# Designing a minibinder against an Oligoflexus response regulator

The target is a response regulator from Oligoflexus, or possibly one domain of it.

Target sequence: MIQKPCLIIAEDSRTIRDQLLFFLKLPELDVLPAEDGIEALALFDANKDRVRIILTDIHMPKLEGLELARILREDRSFTGPIIVLTQQGDNAMIRKARELGVNGWLIKPFKGEELLQIIKRILSEEKQKKKEVS

Starting binder sequence: PPPPSLKLRIIRKSKDGDIVEYTLEVEVDDKSIIFRIVINVKDGELSSIRWDKDDITDEEFDEALDAIFEFVDDVFLEDLLDDD

All structures and binding outcomes here are computed predictions, and none has been tested by experiment.

## The binder's first helix and fourth strand

Round 1 makes F61L and D66E in the first helix of the starting design, which serves as the template until another improves on it. F61 rests against target I94 and R98, and D66 hydrogen bonds to target N91. The variant is predicted to bind far worse. It cannot be placed reliably on the target, so there are no new contacts to interpret, and either substitution could be responsible.

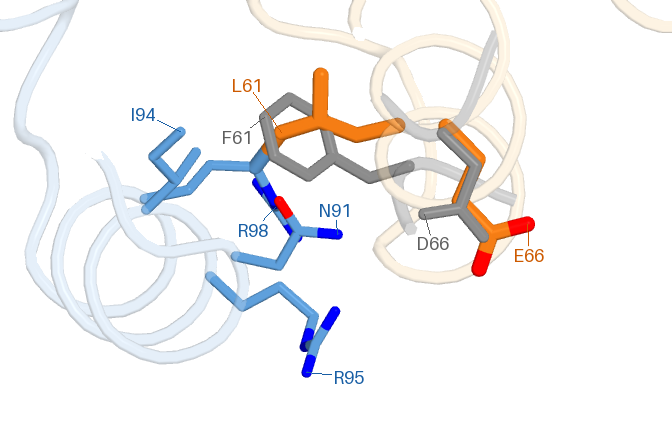
F61L and D66E near target N91, I94, R95 and R98, with old side chains in gray, new ones in orange and target residues in blue. Each close-up shows one of several predicted models, with close polar atoms joined by dashes; the description keeps to bonds found in a majority of the models.

Round 2 introduces S47L and S48F in the fourth strand. S47 pairs its backbone with target I107 and hydrogen bonds to E114, while S48 touches target L106. This design is predicted to bind better and becomes the template. L47 keeps the backbone pairing and lies against target E114, and F48 reaches across target I83, W105, L106, I118 and I122. Covering a hydrophobic patch too broad for serine is the likely benefit, although the two substitutions are not tested separately.

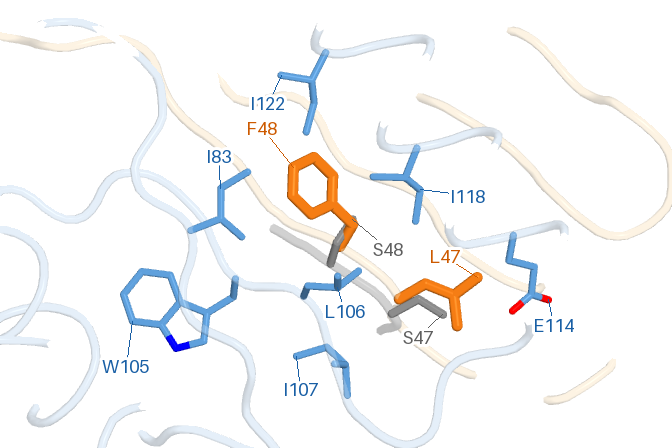
S47L and S48F with target I83, W105, L106, I107, E114, I118 and I122.

## Opposite the target helix from N91 to E99

Round 3 combines D58N and L65F in the binder's first helix. D58 forms a salt bridge with target R98 but also touches the like-charged E99, and L65 contacts target N91 and I94. Predicted binding is about the same, so the template stays. N58 hydrogen bonds to both R98 and E99, perhaps giving up an attraction and a repulsion together. F65 keeps only the I94 contact, and binder W51 loses its own contact with that residue.

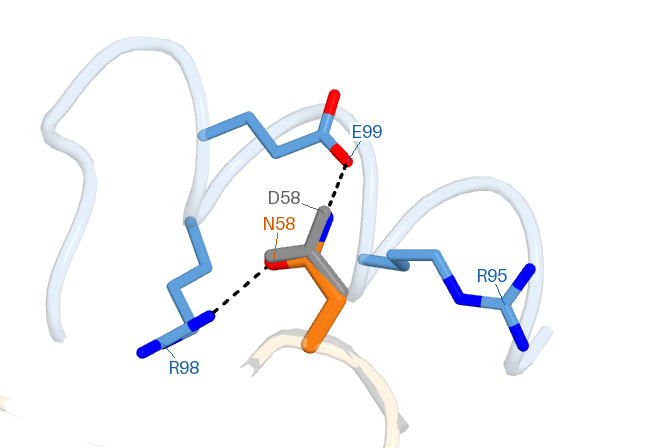
D58N with target R95, R98 and E99.

In round 4, D54N neutralizes a binder loop residue that forms a salt bridge with target R98. The prediction is essentially unchanged, and the substitution is not kept. N54 still hydrogen bonds to R98, suggesting that a neutral polar partner is enough here.

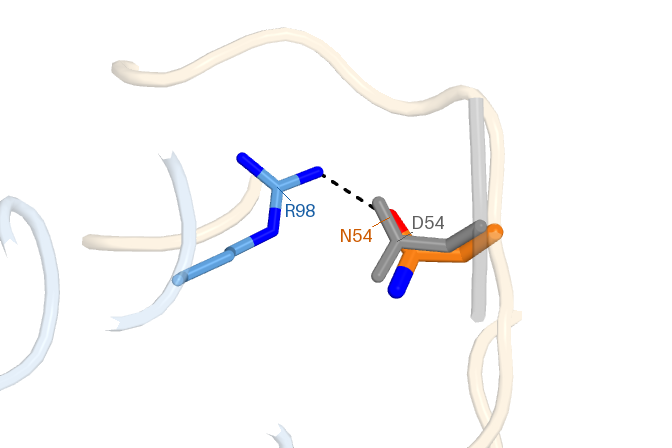
D54N with target R98.

Round 5 tests V38F and F61D. V38, in the third strand, sits against target I118, and F61 covers target I94 and R98. The result is predicted to bind worse than the template. F38 touches I118 and R121, while D61 gives up the phenylalanine's packing for a salt bridge with R98. That arginine in turn loses its bonds to binder D58 and the I56 backbone. The new charge pair may merely displace existing ones while leaving I94 less covered, though V38F could also contribute.

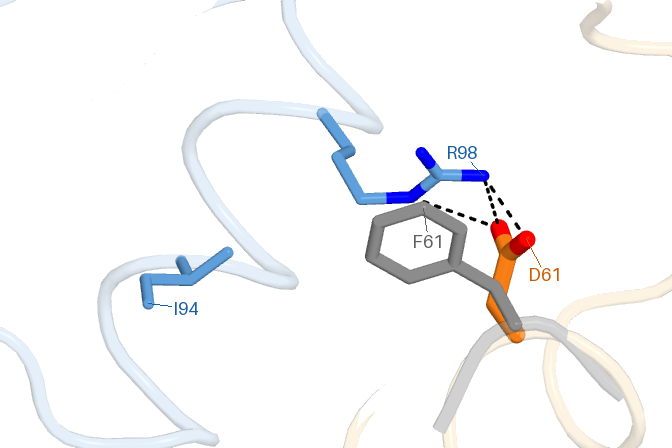
F61D with target I94 and R98.

Round 6 pairs D43N, at a loop residue that forms a salt bridge with target K111, with F61M, at the ring lying on target I94 and R98. This variant is predicted to bind worse and is dropped. N43 has no lasting target contact, M61 retains only R98, and the hydrogen bond from binder N40 to target E114 disappears. Lost charge pairing and reduced hydrophobic cover are both plausible causes.

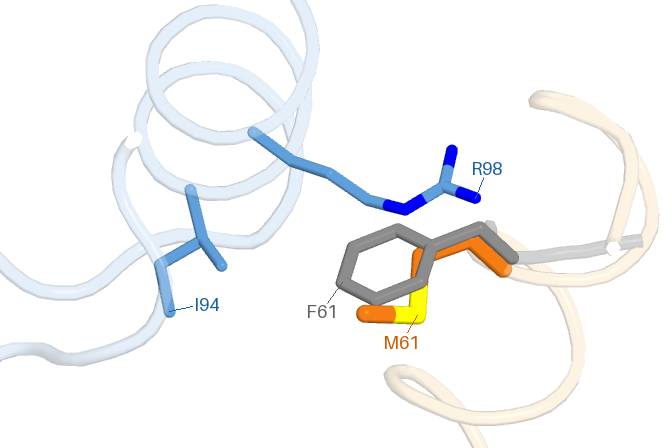
F61M with target I94 and R98.

Round 7 makes L65I alone, where the binder's leucine meets target N91 and I94. The design is predicted to bind about as well as the template, which is retained. Isoleucine touches the same residues, so the exact shape of this hydrophobic side chain seems to matter little.

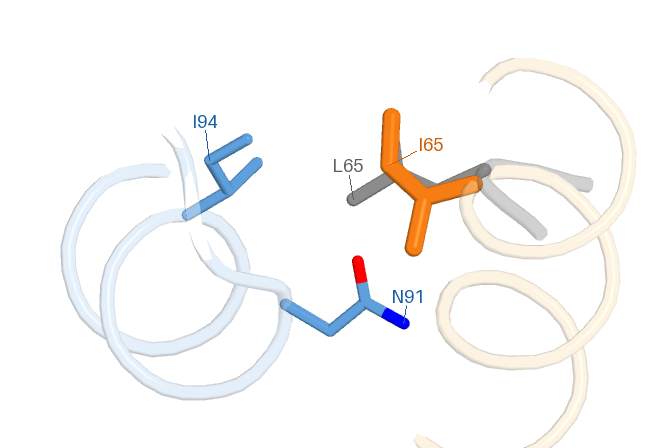
L65I with target N91 and I94.

Round 8 changes both binder residues in that helix that press on target I94, through F61Y and L65G. F61 also contacts target R98, and L65 target N91. The pair is predicted to bind worse and is set aside. Y61 preserves the ring's contacts, but G65 only grazes its neighbors. Glycine removes packing and tends to destabilize helices, making it the likelier cause, although the tyrosine cannot be cleared.

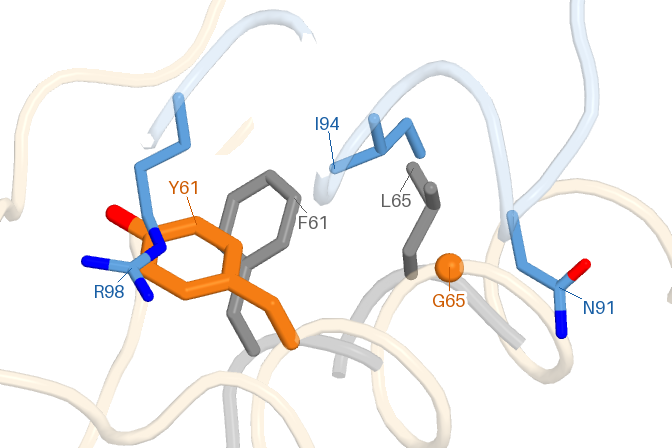
F61Y and L65G with target N91, I94 and R98.

## Along the strand pairing

Round 9 brings R12K and F48M. R12, in the binder's first strand, lies near the like-charged target R121, and F48 covers target I83, W105, L106, I118 and I122. There is little change in predicted binding, and the template stands. K12 makes no persistent contact, while M48 keeps all of the ring's partners except W105. A long, flexible hydrophobic side chain apparently serves on this patch, though relief of the repulsion at position 12 could mask a small cost.

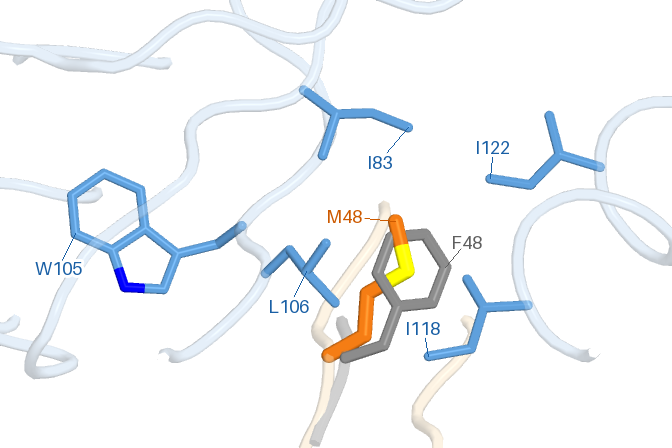
F48M with target I83, W105, L106, I118 and I122.

Round 10 makes W51V in the fourth strand. The tryptophan pairs its backbone with target N103 and touches target I94, R98, V102, N103 and G104. The valine variant is predicted to bind better, and it is the new template. V51 keeps the backbone pairing and rests on N103 and W105, while binder F48 gains contact with target G104. The shorter reach does not itself explain the gain. Valine favors strand conformations, and its smaller size may let the paired strands settle together more comfortably.

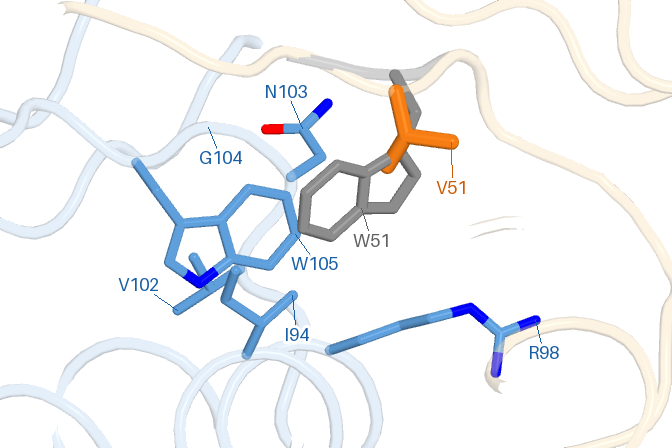
W51V with target I94, R98, V102, N103, G104 and W105.

Round 11 alters the same strand with E45R and R50F. E45 has no stable target contact. R50 touches target P81 and forms salt bridges with E125 and E126, but lies near the positive K129. The combination is predicted to bind better, and both substitutions pass into the template. R45 forms a salt bridge with target E114 and hydrogen bonds to the P109 backbone, although it approaches K111, which loses its salt bridge to binder D43. F50 lies against target P81 and N103. The new polar bonds and the aromatic packing presumably outweigh the lost charge pairs, but their shares are unknown.

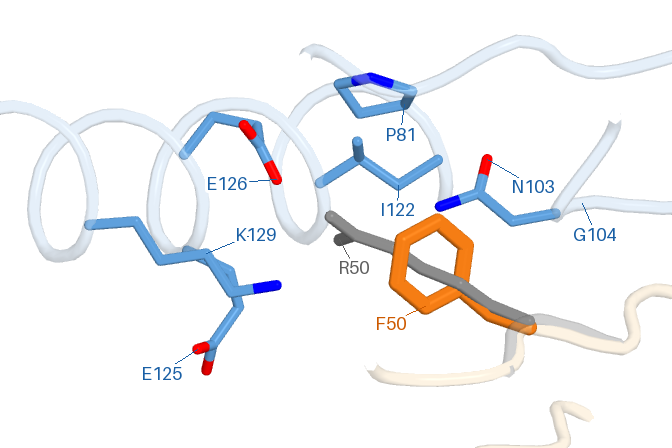
R50F with target P81, N103, G104, I122, E125, E126 and K129.

## The charged rim

Round 12 places D52E and I56F in the loop after the fourth strand. D52 forms a salt bridge with target K129, and I56 hydrogen bonds to target R98 through its backbone. Binding is predicted to be much the same, and neither is adopted. E52 loses the salt bridge and sits near the negative target E125, while F56 keeps the backbone bond, which needs no particular side chain. The K129 pairing therefore appears dispensable.

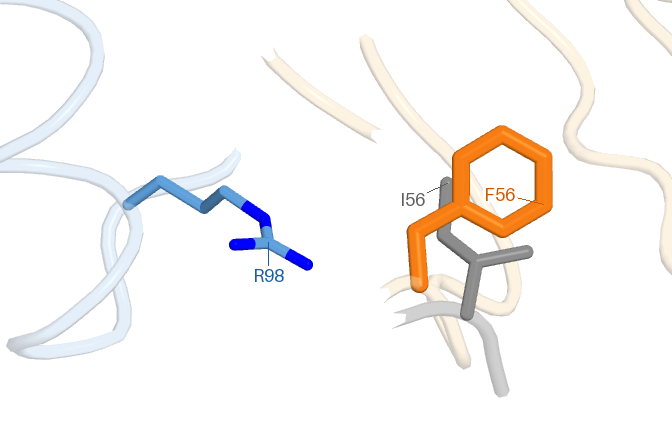
I56F with target R98.

In round 13, S14E replaces a first-strand serine that makes no regular contact with the target. The variant is predicted to bind no better or worse, leaving the template as it is. E14 forms a salt bridge with target R121. That arginine already pairs with binder E21, so another acidic partner may add little.

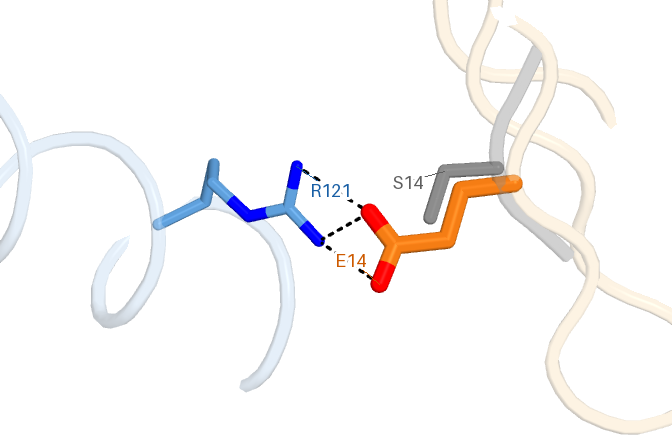
S14E with target R121.

## Around target W105, I107 and E114

Round 14 tries L47H and F50L. L47 pairs its backbone with target I107 and leans on E114, and F50 contacts target P81 and N103. The design is predicted to bind worse, so the template is kept. H47 retains the leucine's contacts and adds a hydrogen bond to E114, but binder R45 loses its salt bridge to that glutamate. L50 touches target N103 and I122 and leaves P81. Histidine may compete with R45 for E114, or leucine may cover its site less well than the ring does.

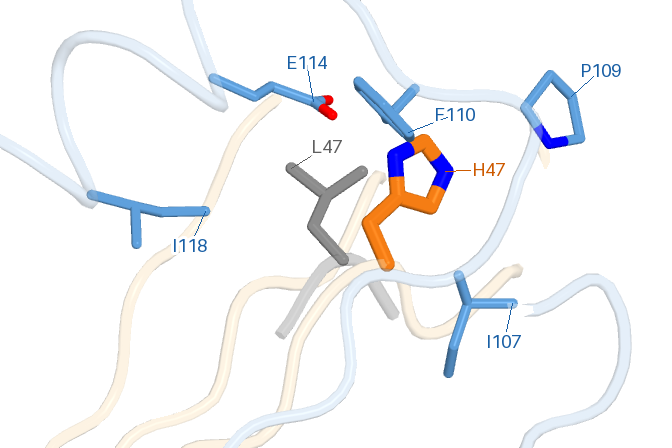
L47H with target I107, P109, F110, E114 and I118.

Round 15 makes L47Y and F48V. L47 lies on target E114 and pairs with I107, while F48 spans target I83, G104, W105, L106, I118 and I122. This variant is predicted to bind far worse and is discarded. Y47 keeps the backbone pairing but packs against I107 instead of E114, and binder R45 loses its bond to the target P109 backbone. V48 reaches only L106 and I118. Since methionine is tolerated at position 48, valine is probably too short for the patch, though the bulky tyrosine may add to the loss.

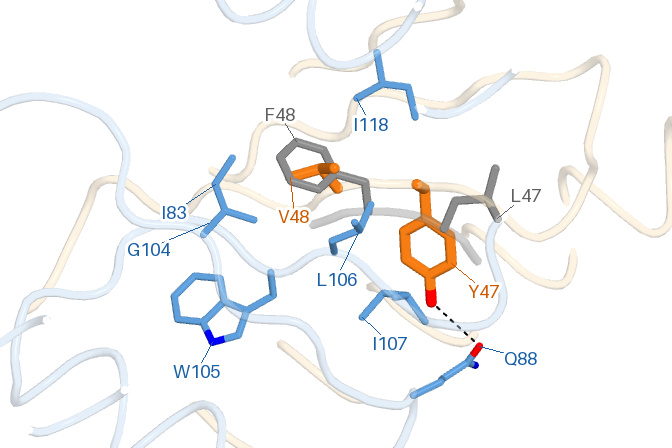
L47Y and F48V with target I83, Q88, G104, W105, L106, I107 and I118.

Round 16 introduces I19K and I49R. I19, in the second strand, touches target E114. I49 pairs its backbone with target W105 and packs against W105 and I107. Far worse binding is predicted, and the template is unchanged. No dependable bound arrangement emerges. Forcing a charge against a hydrophobic surface within the strand pairing is a plausible cause, but I49R cannot be separated from I19K.

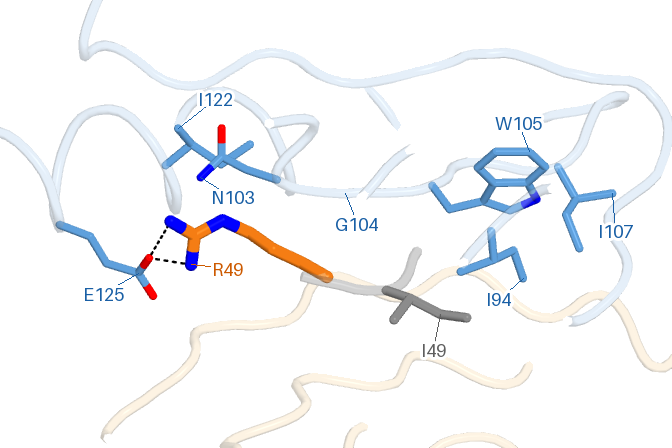
I49R with target I94, N103, G104, W105, I107, I122 and E125.

## What the target wants from a binder

The best design is the template from round 11, carrying E45R, S47L, S48F, R50F and W51V. It is predicted to bind far better than the starting design, with a confidently modelled interface.

Final binder sequence: PPPPSLKLRIIRKSKDGDIVEYTLEVEVDDKSIIFRIVINVKDGRLLFIFVDKDDITDEEFDEALDAIFEFVDDVFLEDLLDDD

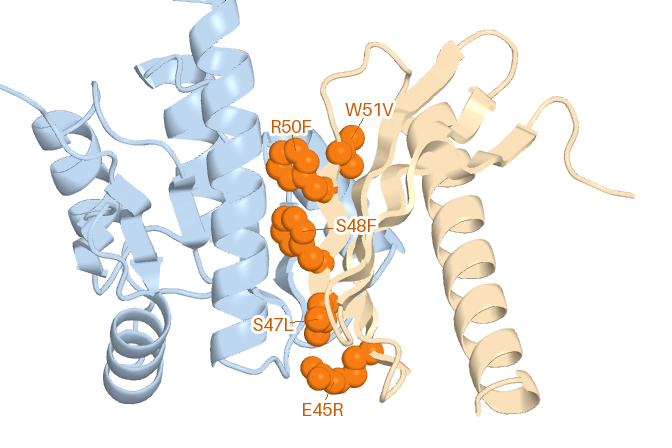
The final complex, with the target in pale blue, the binder in pale orange and side chains that differ from the start as orange spheres.

The predictions favor a mostly hydrophobic binder strand whose positions 47, 49 and 51 pair through their backbones with target I107, W105 and N103. Position 48 suits a large hydrophobic residue, phenylalanine or methionine, covering target I83, L106, I118 and I122. Leucine at 47 and isoleucine at 49 flank it, and compact valine is preferred to tryptophan at 51. Arginine at 45, facing target E114 and P109, and phenylalanine at 50, against target P81 and N103, are favored as a pair.

On the binder's first helix, the predictions favor keeping F61 over target I94 and R98. Every variant that replaces it fares worse, though each also carries another substitution. Position 65 accepts leucine, isoleucine or phenylalanine.

Charge pairs at the rim seem to matter less, since removing one at binder position 52, 54 or 58, or adding one at 14, accompanies little predicted change. The features to avoid, all inferred from paired substitutions, are a short side chain at 48, histidine or tyrosine at 47, glycine at 65, and charged residues in place of the hydrophobic ones at 19, 49 and 61.